# Nanobody substitutions against an archaeal glutaredoxin family protein

The target, a glutaredoxin family protein from Archaea: MNVKAYTLSTCIYCMRFKQFMKAQGQEFEYVDVDLLAGDAREAVRRETESICSGCGYPIIVVGDMVIRGFDEPRLREVLGL

The starting nanobody, numbered sequentially along the chain: QVQLQESGGGLVQPGGSLRLSCAASGRIGSYYQRSWFRQAPGKEREFVAVADGSSDDTFYADSVQGRFTVSRDDAKNTVYLQMNSLKPEDTAVYYCAILLFLPGGDFADYWGQGTQVTVSA

In silico complex, binder last:
């Protein structure tokens, strides 16, 4: 299942998400939005607003589903864990 | 605008302890997190520890878990890093940072200037 997340490198909830995925041996991609600059950051921020309007971080996309924040029970359910 | 000032770095022998401080000035708001990062010469900056601003939630890098403790003093707008059982590999410039959570899913971050910690026999 394809997992992509939009994260902040200094955010505790994003760190907990990354730790959870690694501990479960799940493959995932992520983008630390705070480490982007200029046009790249602007493009990603427009993308995240389209996916999840006004959402805080992390924004986690699993297939067609969007999970707002690090919701471990929801992630386990969606990933079949 | 937020300004951060680290202090408490220095030279210490292996097995020793240091306590770093990071004082914040300016308006922080209600939703924020305070963190410590470090950078050794020739290496990328790496995460050390983070504390939530409104709860007791904390998180530590595996390499420091059990040896380092982050705490805060809200009256002084200051966060601390207690570093125990120091090893030569802990040698680095230690930076504090603050992450502000803003309306509409926006954010801002600010960084201090850094304080040197050297662990050497």
């Amino acid at each position: 299942m394809n997992v992509k997340a939009y994260t902040l490198s200094t955010c505790i909830y994003c760190m907990r998400f990354k730790q959870f995925m690694k501990a479960q041996g799940q493959e995932f991609e992520y983008v630390d939005v705070d480490l982007l600059a200029g046009d790249a950051r602007e493009a990603v921020r427009r993308e995240t607003e389209s996916i999840c309007s006004g959402c805080g971080y992390p924004i986690i996309v699993v297939g067609d589903m969007v999970i707002r924040g690090f919701d471990e029970p929801r992630l386990r359910e969606v990933l079949g864990l | 605008q937020v300004q951060l000032q680290e202090s408490g770095g220095g030279l210490v022998q292996p097995g020793g302890s240091l306590r770093l401080s990071c004082a914040a000035s300016g308006r922080i708001g209600s939703y924020y997190q305070r963190s410590w990062f470090r950078q050794a010469p020739g290496k990328e900056r790496e995460f050390v520890a983070v504390a939530d601003g409104s709860s007791d939630d904390t998180f530590y890098a595996d390499s420091v878990q059990g040896r380092f403790t982050v705490s805060r003093d809200d009256a002084k707008n200051t966060v601390y890093l207690q570093m125990n059982s120091l090893k030569p590999e802990d040698t680095a410039v230690y930076y504090c940072a603050i992450l502000l959570f803003l309306p509409g899913g926006d954010f801002a971050d600010y960084w201090g200037q850094g304080t040197q910690v050297t662990v050497s026999a």

All structures and outcomes here were predicted computationally, and none was tested by experiment.

## F107L

The F107L mutant was predicted to associate with the target far less readily than the parent sequence. Phe107, in the binder's CDR3, had rested against target Leu8, Val33, Asp34 and Tyr57. With leucine, no reliable complex emerged, suggesting that this largely hydrophobic patch needed a broad aromatic ring.

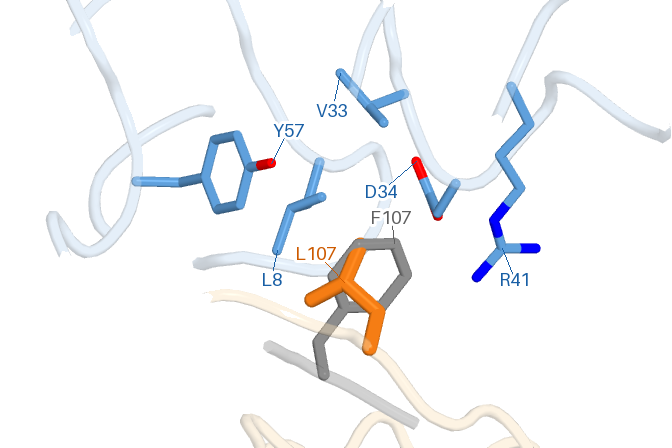
F107L near target Leu8, Val33, Asp34 and Tyr57, with the old side chain gray, the new one orange and target residues blue. Each close-up shows one of several predicted models, with close polar atoms joined by dashes; some don't hold up in repeat predictions, and the text doesn't count them.

## D109M

The D109M mutant's predicted binding roughly paralleled the parent's. Asp109 in CDR3 had placed a negative charge beside target Asp34. Methionine removed that charge and reached target Thr10, but the binder's Trp111 lost its own contact with Thr10, perhaps cancelling the benefit.

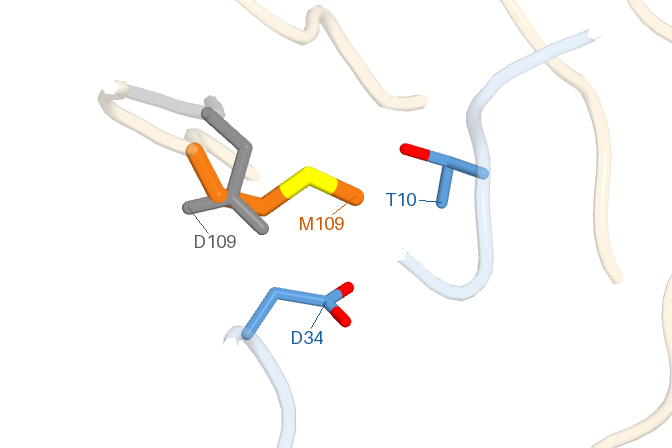
D109M beside target Thr10 and Asp34.

## D57S, F101V, G104N and F107L

The bottom line on these substitutions was much poorer predicted binding, with no dependable pose. In the parent, Asp57 in CDR2 had formed a salt bridge with target Arg16, and Phe101 in CDR3 had covered target Cys11. F107L had been very damaging alone, so the other substitutions could not be judged.

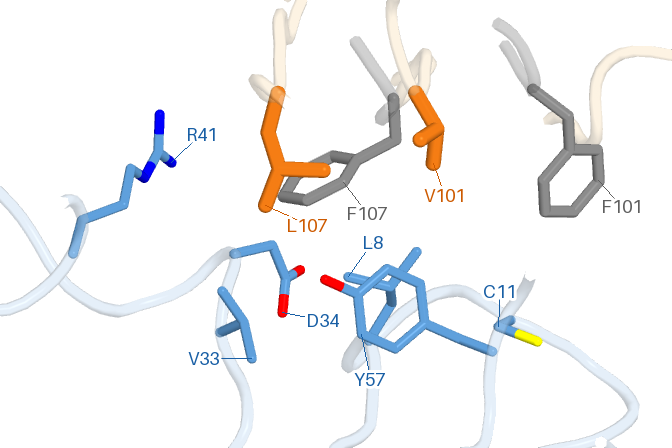
F107L and F101V among target Leu8, Cys11, Val33 and Tyr57.

## Y31G

With Y31G, predicted recognition of the target improved, and this mutant became the parent sequence. Neither tyrosine nor glycine at this CDR1 position touched the target consistently. In CDR2, however, Val50 gained contact with target Met15, and Asp52 with target Ile12 and Tyr13. The effect seemed indirect, possibly from glycine letting the loops settle differently.

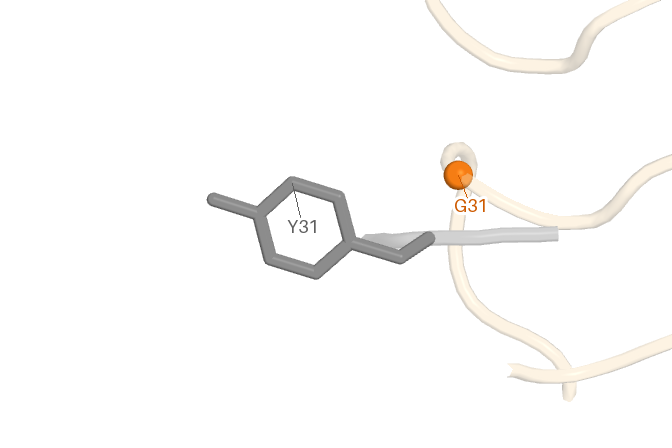
Y31G, with no target residue close enough to draw.

## D57W

Once D57W was made, the predicted interaction was severely undermined. The binder's Asp57 had lain against target Ile12 while pairing with target Arg16. Tryptophan gave no credible complex, probably because it sacrificed the salt bridge, added considerable bulk, or both.

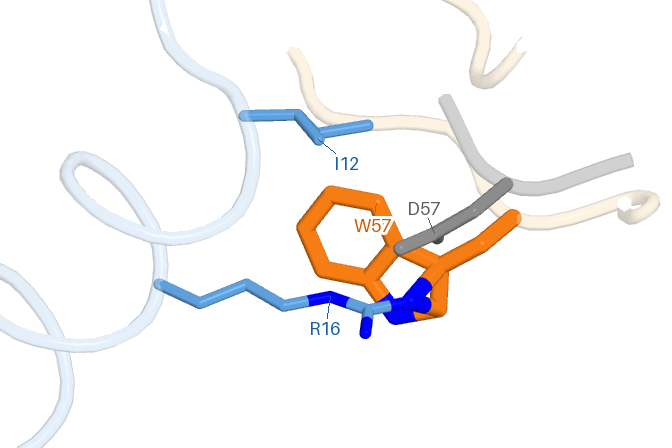
D57W near target Ile12 and Arg16.

## D52E, F59H, F107W and D109S

This mutant was predicted to associate less readily than the parent. In CDR2, Glu52 kept the hydrogen bond to target Tyr13 but lost aspartate's close packing, and His59 lacked phenylalanine's contact with target Arg16. Trp107 retained all of Phe107's partners, while Ser109 only grazed target Asp34. The thinner CDR2 contacts offered a plausible cause, though no substitution was isolated.

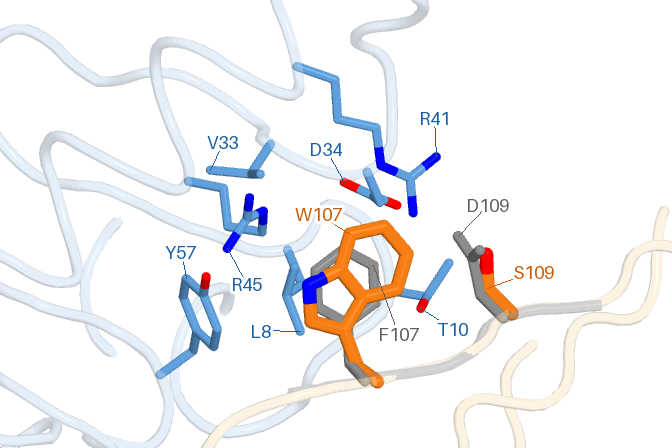
F107W and D109S among target Leu8, Thr10, Val33, Asp34 and Tyr57.

## V50I

Predicted binding of the V50I mutant about matched the parent's, and valine was retained. The binder's Val50 had touched target Ile12 and Met15, and the larger isoleucine also reached target Cys11. Binder Leu99 gained contact with target Thr10, while Asp52 stopped packing against target Tyr13, apparently an even trade.

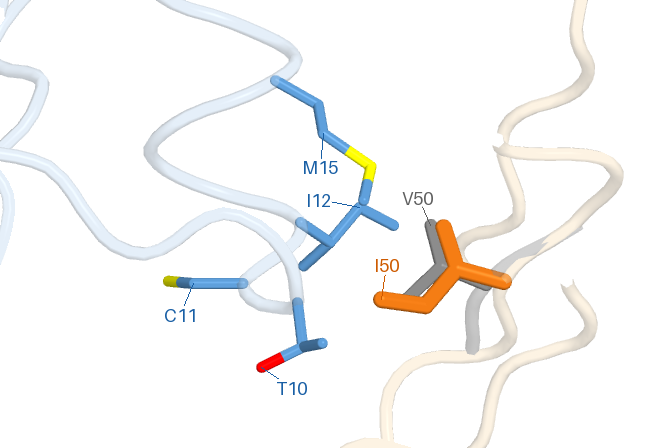
V50I near target Thr10, Cys11, Ile12 and Met15.

## S54T, F59Y, L99M and D106E

The net result of these substitutions was far poorer predicted binding, without a trustworthy pose. Binder Ser54 had made no steady contact, but Phe59 had spanned target Ile12, Met15, Arg16 and Gln19, Leu99 had touched target Leu8 and Cys11, and Asp106 had paired with target Arg45. Even conservative changes were costly together, although the culprit remained unknown.

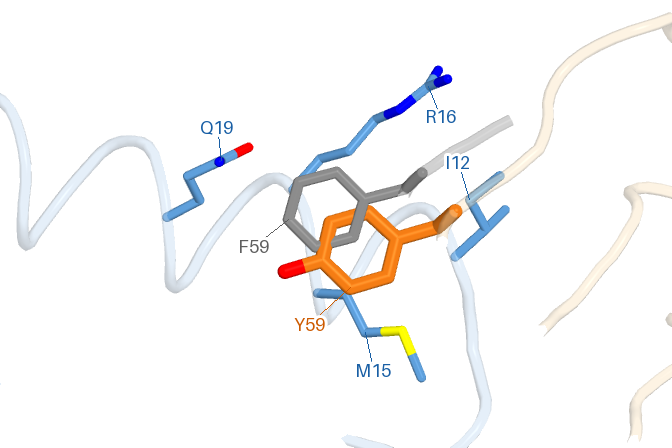
F59Y against target Ile12, Met15, Arg16 and Gln19.

## D109T

When D109T was introduced, predicted recognition improved, and the substitution joined Y31G in the parent sequence. Threonine removed the like charge near target Asp34 and only brushed that residue and target Thr10. Methionine had also removed the charge, without benefit, so threonine's compact shape may have mattered too: it left the binder's Trp111 contact intact.

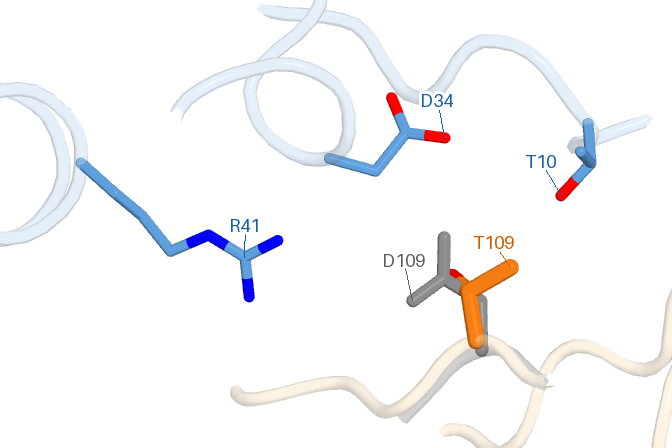
D109T near target Thr10, Asp34 and Arg41.

## A108E

After A108E, the modelled interaction was weakened. Neither alanine nor glutamate at this CDR3 position engaged the target steadily. The binder's Gln33 lost a contact with target Cys11, but the contacts did not otherwise explain the decline.

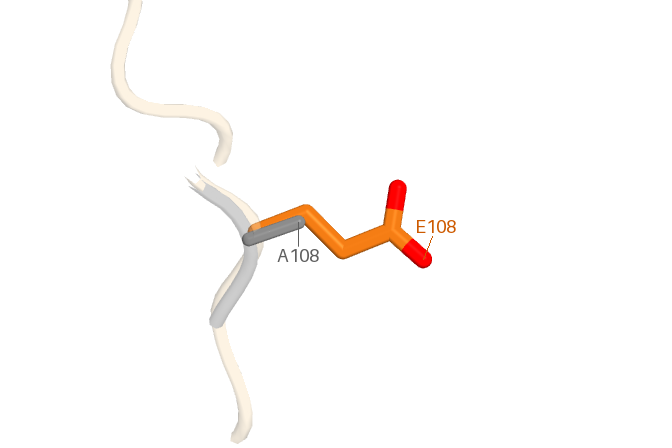
A108E, with no target residue near enough to show.

## G105Y

The G105Y mutant was expected to associate far less readily than the parent. Gly105 in CDR3 had skimmed target Gly54, Cys55 and Tyr57. Tyrosine pressed against target Gly54, and binder Thr109 gained contact with target Thr10, but Phe101 left target Cys11 and Asp52 no longer packed against target Tyr13. The ring may have nudged the binder out of its seat.

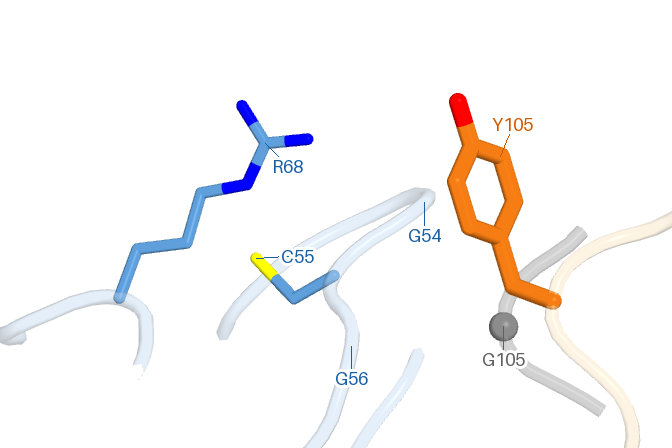
G105Y beside target Gly54, Cys55 and Gly56.

## G105R

The G105R mutant's predicted binding fell far short of the parent's. Arginine formed a salt bridge with target Glu49 and hydrogen bonds to target Thr48 and the Cys55 backbone. Yet the same Phe101 and Asp52 contacts disappeared as with tyrosine, along with binder Val50's contact with target Met15. Attractive local bonds apparently could not repay the disruption elsewhere.

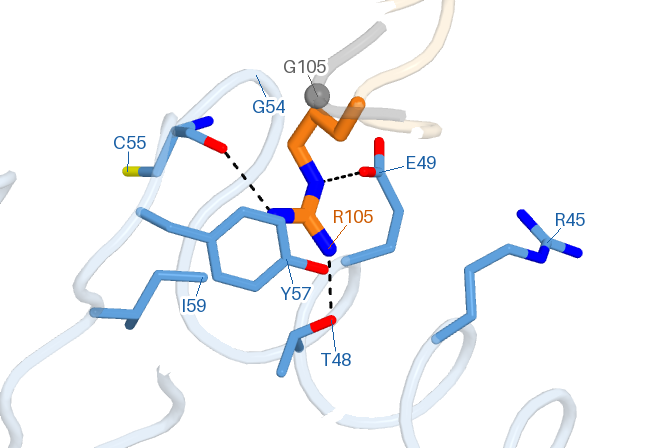
G105R among target Thr48, Glu49, Gly54 and Cys55.

## S35M, L99H, D106P and T109I

Overall, these substitutions gave much poorer predicted binding and no reliable complex. Binder Ser35 and Thr109 had lain at the edge of target Thr10, where larger residues might have been crowded. Histidine brought polarity to Leu99's place beside target Leu8 and Cys11, and proline could not keep Asp106's salt bridge with target Arg45. Any of these could have contributed.

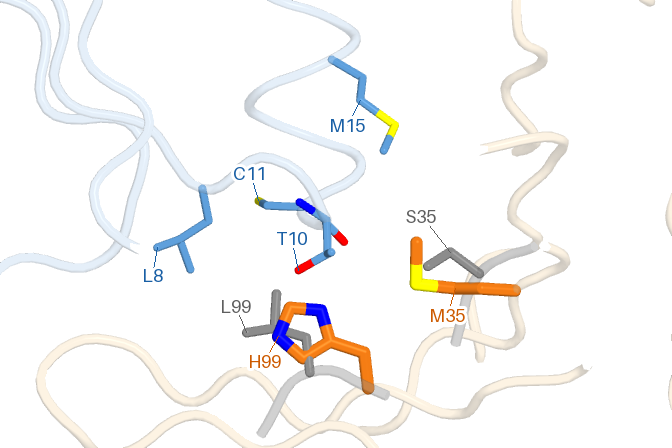
L99H and S35M near target Leu8, Thr10, Cys11 and Met15.

## D52S, F101N, G104S and G105N

With these substitutions, predicted recognition deteriorated sharply. Binder Asn105 made hydrogen bonds to target Thr48, Glu49 and the nearby backbone, and Ser104 reached target Arg45 and Glu49. However, Asn101 lost phenylalanine's contacts with target Cys11 and Tyr13, Ser52 kept only the hydrogen bond to Tyr13, and Asp106 lost its salt bridge. New polar bonds again seemed a poor exchange for established contacts.

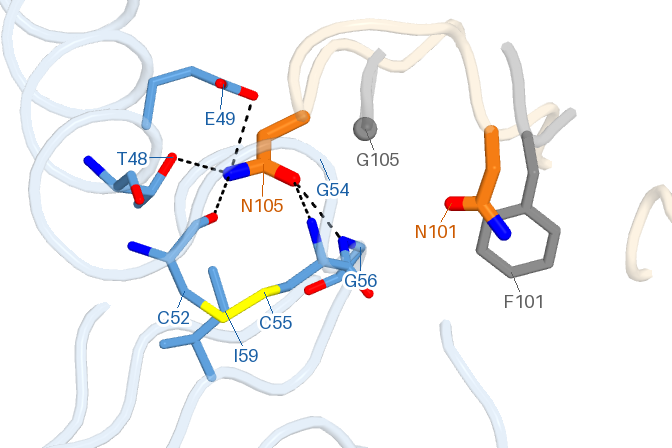
G105N and F101N with target Thr48, Glu49, Cys52, Gly54 and Cys55.

## D52P

Once D52P was made, the predicted interaction was greatly weakened. Proline still touched target Ile12 but lost both the packing and the hydrogen bond with target Tyr13. V50I had shed that packing harmlessly, so the missing hydrogen bond or proline's constraint on the CDR2 backbone was the likelier cause.

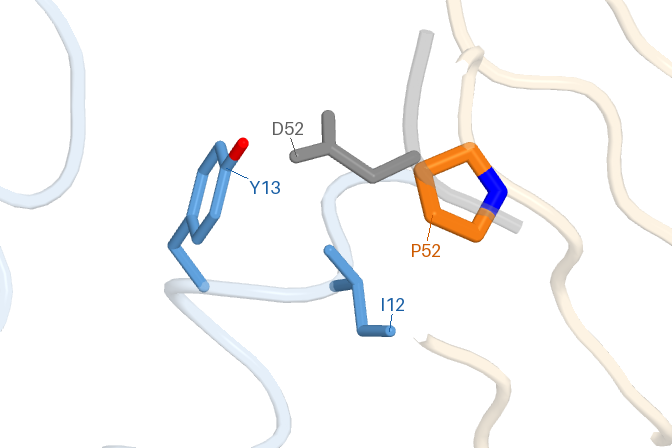
D52P beside target Ile12 and Tyr13.

## S35R, F59G, A97R and G105R

This mutant was predicted to associate far less readily than the parent, and its placement was uncertain. Long, charged arginines replaced the binder's small Ser35 and Ala97 near target Thr10, while F59G removed the ring lying on target Ile12, Met15 and Gln19. G105R had already been very harmful alone, leaving the others' contributions unresolved.

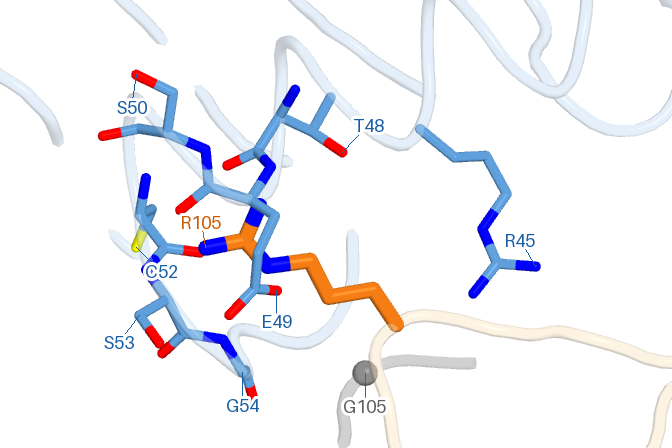
G105R, laid onto the parent's pose, near target Arg45, Thr48, Glu49 and Gly54.

## G31R, R34M, L102G and A108V

This mutant underperformed the parent in predicted binding. None of these CDR1 and CDR3 positions contacted the target consistently, before or after. The Val50 and Asp52 contacts gained with Y31G vanished, which was consistent with a role for Gly31 but did not single it out.

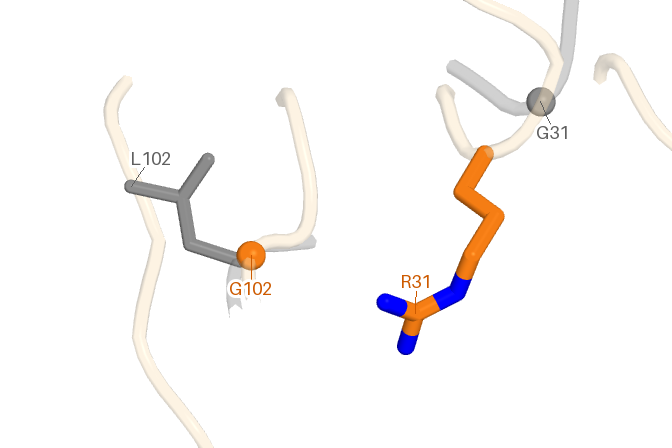
G31R and L102G, with no target residue close enough to draw.

## Y32N, R34M, V50I and A108E

The verdict on these substitutions was improved predicted binding, and all were carried forward. Only Ile50 contacted the target steadily, again adding target Cys11 to Ile12 and Met15. Binder Leu99 and Thr109 gained packing against target Thr10, while Gln33 lost it with target Cys11 and Asp52 with target Tyr13. Alone in earlier parents, V50I had been neutral and A108E harmful, so the gain may have come from the CDR1 changes or from the combination.

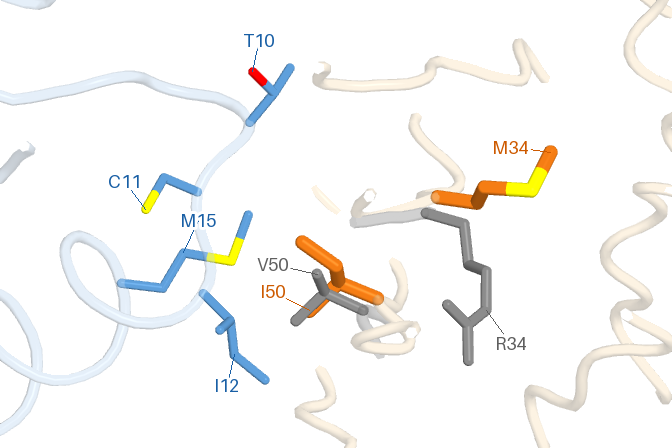
V50I and R34M with target Thr10, Cys11, Ile12 and Met15.

## The final design

The best design carried Y31G, Y32N, R34M, V50I, A108E and D109T. It was predicted to bind far better than the starting nanobody, with a confidently modelled interface.

Its sequence: QVQLQESGGGLVQPGGSLRLSCAASGRIGSGNQMSWFRQAPGKEREFVAIADGSSDDTFYADSVQGRFTVSRDDAKNTVYLQMNSLKPEDTAVYYCAILLFLPGGDFETYWGQGTQVTVSA

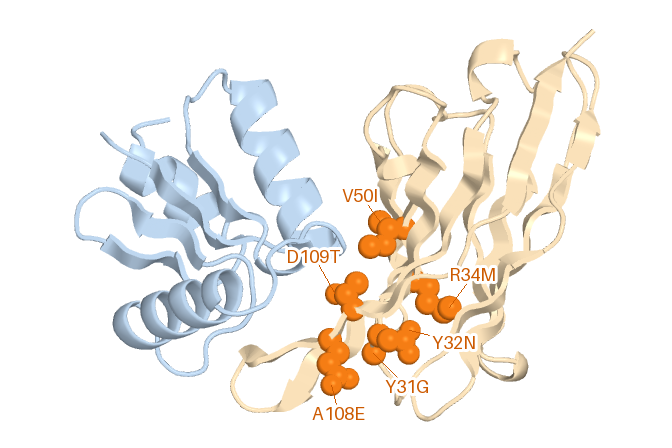
The final complex, with the target pale blue, the binder pale orange and side chains differing from the start shown as orange spheres.

## What this target wanted from a binder

The predictions favored hydrophobic coverage of the target's stretch from Leu8 to Met15. In the final binder, Ile50 and Phe59 lay on Ile12 and Met15, Phe47 on Met15, Leu99 and Phe101 on Cys11, and Phe37 and Trp111 on Thr10. They also favored an aromatic residue at binder position 107, over target Leu8, Val33 and Tyr57, where leucine was a poor substitute.

Around this core, the favored design kept binder Asp57 and Asp106 opposite target Arg16 and Arg45, with hydrogen bonds from Gln33 to the target's Ile12 backbone and from the Thr58 backbone to Arg16. Near target Asp34, compact, uncharged threonine suited binder position 109, ultimately hydrogen bonding to target Thr10. Glycine was favored at binder position 105 and, apparently indirectly, at 31.

The predictions argued against tryptophan at binder position 57, proline at 52 and large side chains at 105, even those that made appealing new bonds at the cost of existing contacts.